Designing a nanobody against a PC4 domain protein

A tryptophan on a strand of the target, together with nearby valine, leucine and alanine side chains, forms a greasy patch bordered by charged residues. The target is a transcriptional coactivator p15 (PC4) C-terminal domain-containing protein from Eubacteriales, and the binder is a nanobody. All structures and binding outcomes here are computed, not measured.

Target sequence: MADFKNKAAKMGGQSFVVDIKCKQNHTWQGNVTWVEQKKTLPFRSALELLKLMDSAMEAMAPEEEKPEDWQ

Starting nanobody: QVQLVESGGGSVQAGGSLRLSCAASGSISSIKLMAWFRQAPGKGREGVAVIGDLTYYADAVKGRFTISQDNAKNTLYLQMNSLKPEDTAMYYCAATTSRNFFNALSDPGLYDYWGQGTQVTVSS

Numbering runs sequentially along each chain, without an antibody scheme. Binder positions 53 to 56 lie in the CDR2 loop and 98 to 106 in CDR3. Each mutant is made from, and compared with, the best design so far, and its changes carry forward only where stated.

Problem: What happens on changing binder Phe102 to Val and Ser106 to Gly?

Solution: The mutant ranks far worse. Phe102 rests against target Val32, Trp34, Lys39, Leu41, Leu52 and Ala56, and Ser106 hydrogen bonds to Lys39. The mutant has no reliable pose, perhaps because valine is too small to cover the patch.

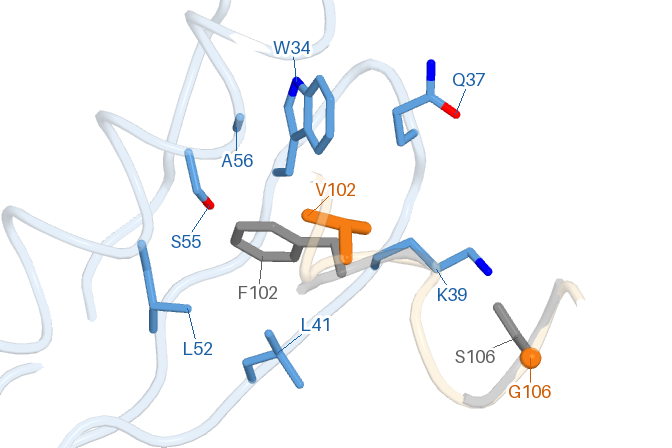
Phe102 to Val and Ser106 to Gly laid onto the earlier pose, with old side chains gray, new ones orange, and target residues including Trp34 and Lys39 blue. The close-ups each come from a single predicted structure, whose polar contacts are dashed; the description keeps to bonds found in a majority of the models.

Problem: What about Leu54 to Arg with Phe102 to Leu?

Solution: Predicted affinity falls sharply. Binder Leu54 lies against target Glu48, Lys51 and Leu52, but the mutant cannot be placed with confidence. A positive charge near Lys51 or the lost ring could be responsible.

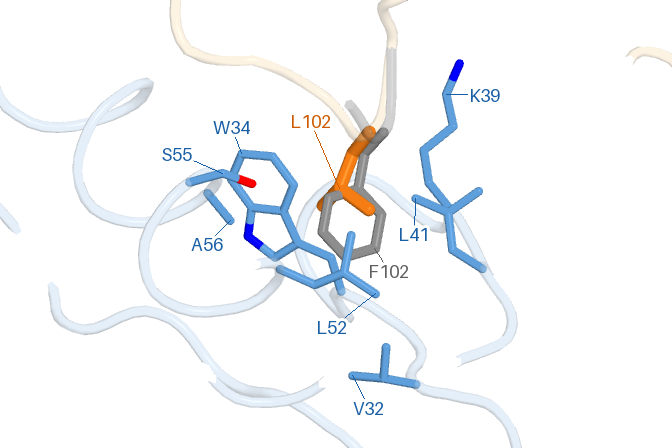
Phe102 to Leu laid onto the earlier pose, near target Trp34, Leu41 and Leu52.

Problem: How does Leu54 to Arg fare with Phe102 to Trp?

Solution: It ranks worse. Position 102 stays aromatic, yet the pose is uncertain, so contacts cannot show which change is costly.

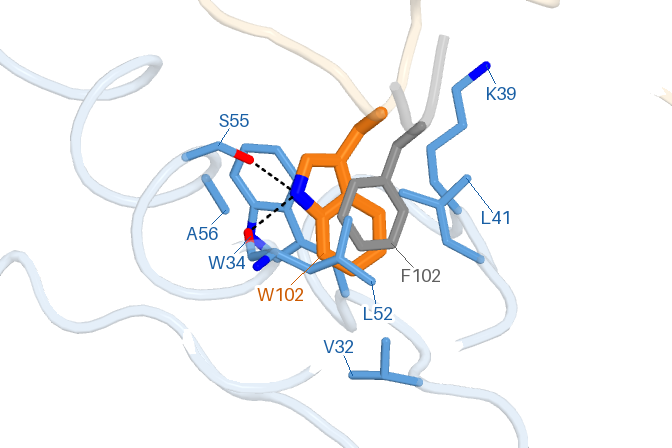
Phe102 to Trp near target Val32, Trp34 and Leu52.

Problem: What do Leu54 to Met and Phe101 to Tyr do?

Solution: They are expected to help, and both carry forward. Flexible, nonpolar Met54 keeps contact with target Glu48 and Leu52, and Tyr101 touches Leu52 as phenylalanine does. Binder Arg99 stops packing against target Ser55. These contacts do not explain the gain.

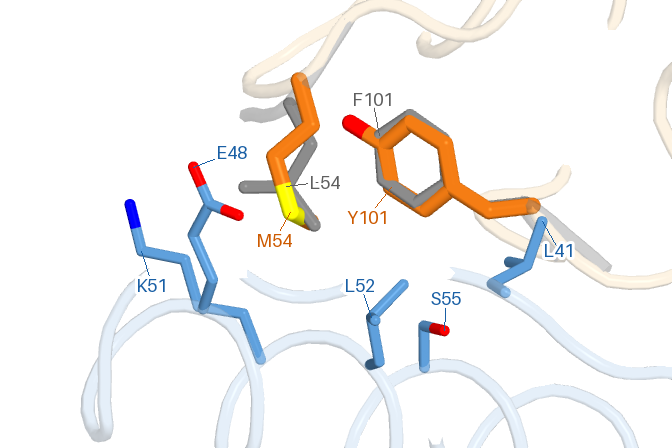
Leu54 to Met and Phe101 to Tyr beside target Glu48, Lys51 and Leu52.

Problem: What follows from Tyr56 to Phe and Phe102 to Leu?

Solution: Predicted affinity drops steeply. Binder Tyr56 touches target Leu41, Pro42 and Leu52 and hydrogen bonds to the Pro42 backbone. The mutant finds no dependable pose, possibly for want of the hydroxyl at 56 or the ring at 102.

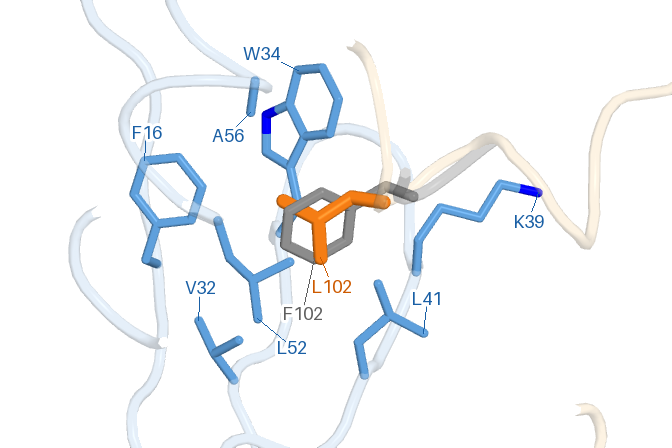
Phe102 to Leu among target Phe16, Trp34 and Leu41.

Problem: And Tyr56 to Leu with Phe102 to Trp?

Solution: Predicted affinity rises, and this becomes the best design so far. Leu56 keeps target Leu41 and Pro42 but gives up Leu52 and the hydrogen bond. Trp102 retains phenylalanine's contacts and adds target Thr40 and Ser55. Its indole NH bonds to the Leu52 backbone, and its own backbone bonds to Lys39. Binder Asp53 also meets target Lys51, and the Tyr101 backbone bonds to Ser55. The larger ring plausibly fills the patch better, though its earlier pairing with Arg54 shows that context matters.

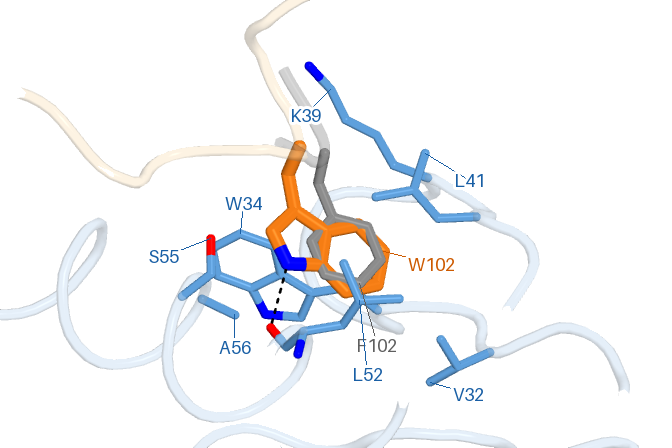
Phe102 to Trp with target Trp34, Lys39, Leu52 and Ser55.

Problem: What comes of Arg99 to Tyr and Tyr101 to Asp?

Solution: The pair is expected to hurt badly. Both original residues bond to target Ser55 through their backbones, and the mutant has no trustworthy pose. Aspartate may be a poor neighbor for nonpolar target Leu52.

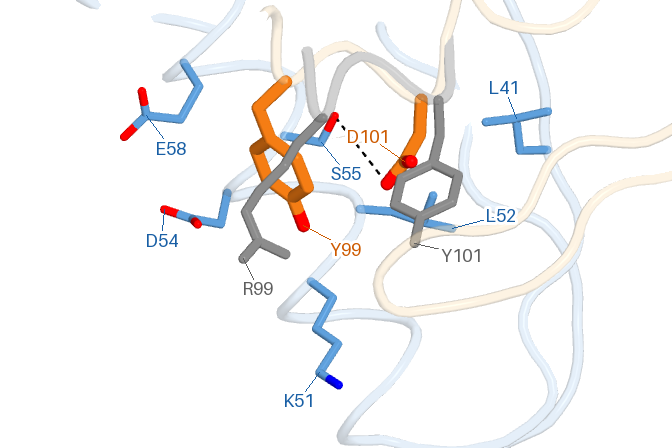
Arg99 to Tyr and Tyr101 to Asp near target Leu52, Ser55 and Glu58.

Problem: How do Asp53 to Val and Met54 to Asn fare?

Solution: The mutant ranks far worse. Val53 touches target Lys51 and Leu52 but cannot keep aspartate's salt bridge to Lys51. Asn54 hydrogen bonds to target Glu48 while leaving Lys51 and Leu52, and binder Trp102 loses its bond to Lys39. The new contacts apparently do not repay these losses.

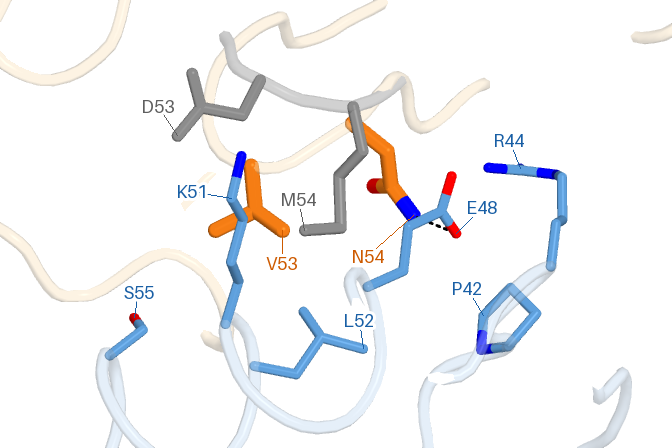
Asp53 to Val and Met54 to Asn beside target Glu48, Lys51 and Leu52.

Problem: What about Asp53 to Ala with Asn100 to Pro?

Solution: Predicted affinity falls a long way. Alanine cannot form the salt bridge, and proline may distort CDR3 where Asn100 meets target Ala59. With no reliable pose, both explanations remain guesses.

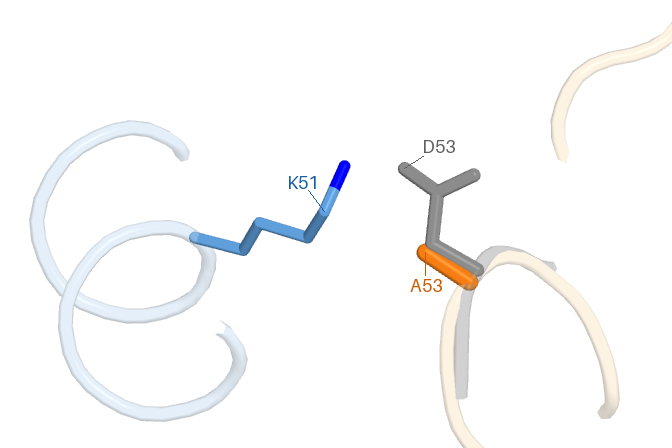
Asp53 to Ala beside target Lys51.

Problem: What is the effect of Met54 to Arg and Tyr101 to Phe?

Solution: This mutant ranks far worse. Both original residues touch target Leu52, and the new pose is uncertain. Since the starting design docks with Phe101, arginine is the likelier cause.

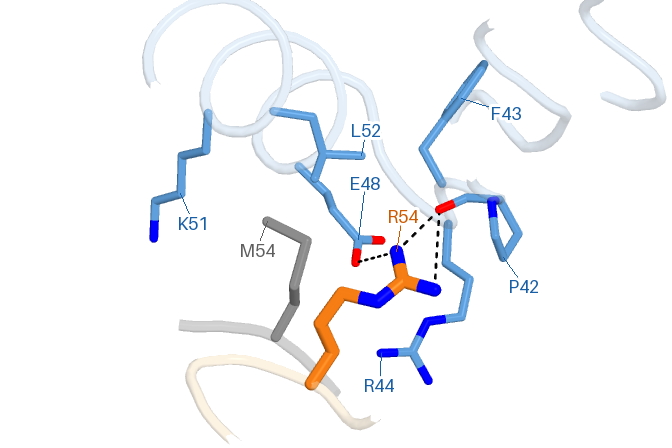
Met54 to Arg near target Arg44, Glu48 and Lys51.

Problem: What do Asn103 to Met and Ser106 to Asp bring?

Solution: Predicted affinity is about unchanged, and neither change is kept. Met103 gives up asparagine's hydrogen bond to target Lys39, while Asp106 turns a glancing contact with that lysine into a salt bridge. The effects may cancel.

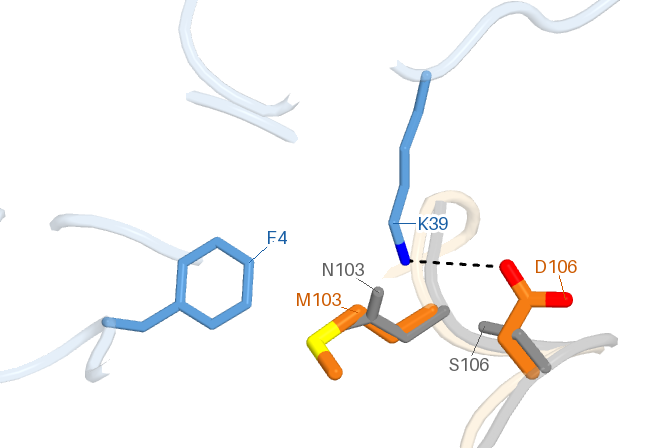
Asn103 to Met and Ser106 to Asp with target Phe4 and Lys39.

Problem: What happens with Leu56 to Ile and Tyr101 to Ile?

Solution: They are expected to hurt greatly. Ile56 loses target Pro42, and Ile101 loses Leu52. Binder Asp53's salt bridge and Trp102's bond to Lys39 also disappear. Isoleucine branches close to the backbone and may lack the shape to reach these surfaces.

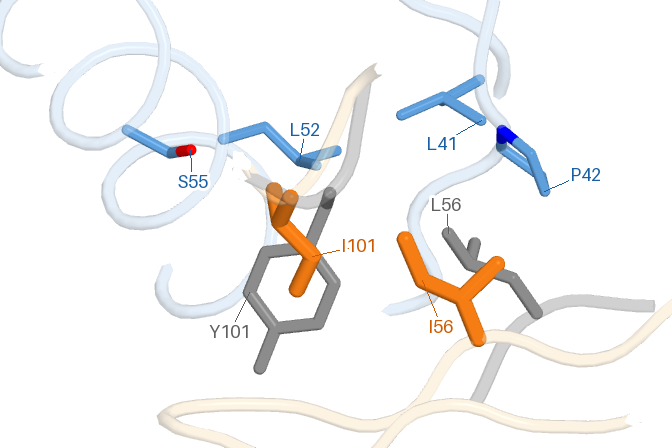
Leu56 to Ile and Tyr101 to Ile near target Leu41, Pro42 and Leu52.

Problem: And Met54 to Gln with Ser106 to Leu?

Solution: Predicted affinity falls sharply. Gln54 still touches target Glu48 and Leu52, though not Lys51, and Leu106, like serine, only grazes Lys39. Binder Trp102 gains target Phe16 and a bond to Ser55, but positions 99, 101 and 102 lose the bonds their backbones make, suggesting that CDR3 shifts.

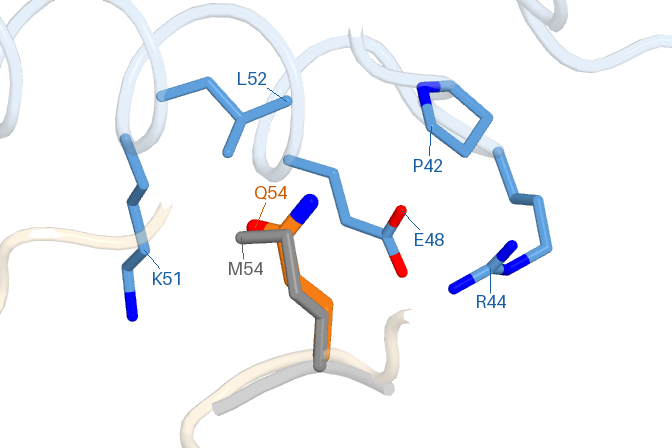
Met54 to Gln beside target Glu48, Lys51 and Leu52.

Problem: How do Asp53 to Ser and Ser106 to Ala compare?

Solution: The mutant ranks worse. Ser53 touches target Lys51 without a salt bridge, Ala106 makes no lasting contact, and binder Trp102 loses its bond to Lys39. The missing charge pair may contribute.

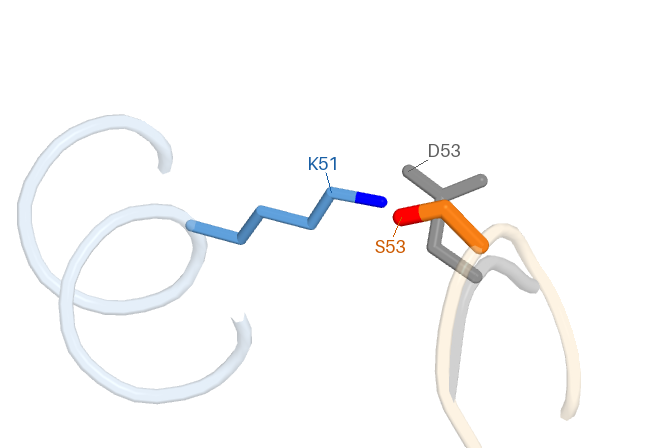
Asp53 to Ser beside target Lys51.

Problem: What follows from Met54 to Leu and Trp102 to Phe?

Solution: Predicted affinity falls. Leu54 keeps methionine's partners, whereas Phe102 loses target Val32, Thr40, Ser55 and tryptophan's hydrogen bonds. That points to the smaller ring, although other contacts move too: binder Asp53 loses its salt bridge, and Arg99 gains one with target Asp54.

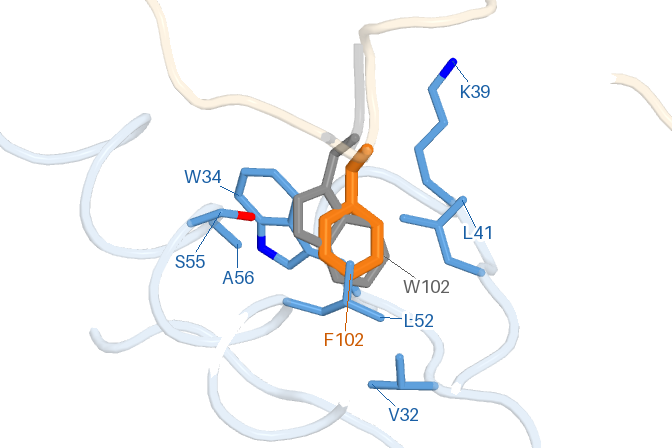
Trp102 to Phe among target Val32, Trp34 and Leu52.

Problem: What about Arg99 to Val with Tyr101 to His?

Solution: It ranks far worse. Both backbone bonds to target Ser55 survive, His101 still touches Leu52, and Val99 adds Glu58. The contacts leave this result unexplained.

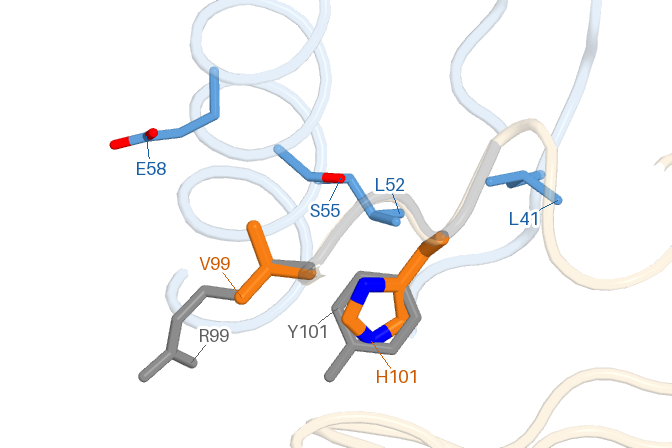
Arg99 to Val and Tyr101 to His near target Leu52, Ser55 and Glu58.

Problem: What do Ser98 to Ala and Arg99 to Tyr do?

Solution: The mutant ranks better, and both changes are kept. Position 98 makes no lasting target contact either way. Tyr99 keeps the backbone bond to target Ser55 and lies along helix residues Asp54, Ser55 and Glu58, which may explain the gain. Binder Asp53 trades its salt bridge for a backbone bond to Lys51. In hindsight, Asp101 is the likelier liability in the earlier Tyr99 mutant.

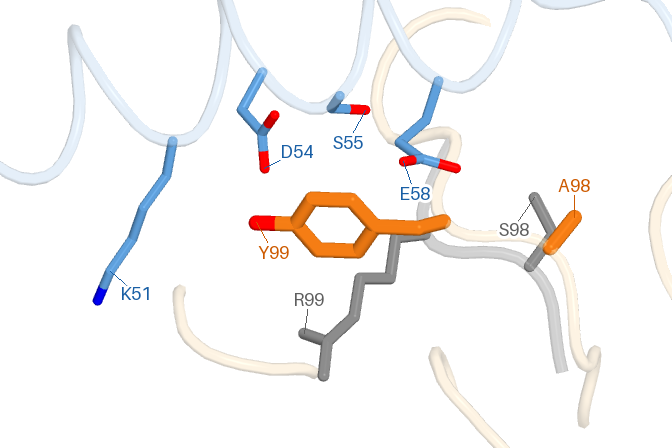
Ser98 to Ala and Arg99 to Tyr near target Asp54, Ser55 and Glu58.

This last mutant is the best overall and ranks far better than the start, with a confidently predicted interface. It carries Met54, Leu56, Ala98, Tyr99, Tyr101 and Trp102.

Final nanobody: QVQLVESGGGSVQAGGSLRLSCAASGSISSIKLMAWFRQAPGKGREGVAVIGDMTLYADAVKGRFTISQDNAKNTLYLQMNSLKPEDTAMYYCAATTAYNYWNALSDPGLYDYWGQGTQVTVSS

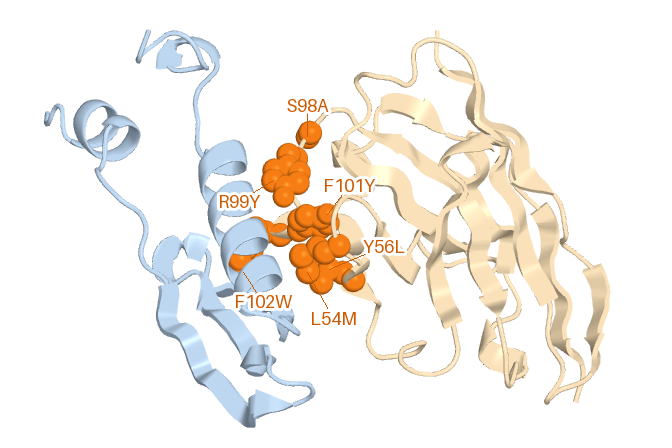
The final complex, with the target pale blue, the binder pale orange and side chains that differ from the start as orange spheres.

What does this target want from a binder? Because the changes come in pairs, single preferences are inferred. The predictions favor tryptophan at binder position 102, covering the patch around target Trp34 and Leu52, and tyrosines at 99 and 101, lying along the helix with backbone bonds to Ser55. In CDR2 they favor aspartate at 53 beside target Lys51, a flexible nonpolar residue such as methionine at 54, and leucine at 56 against Leu41 and Pro42. Polar partners complete the edge, with binder Thr55 bonding to target Arg44 and binder Asn103 to Lys39. The predictions disfavor designs with aliphatic residues at 102, arginine or an amide side chain at 54, aspartate, isoleucine or histidine at 101, proline at 100, or no aspartate at 53.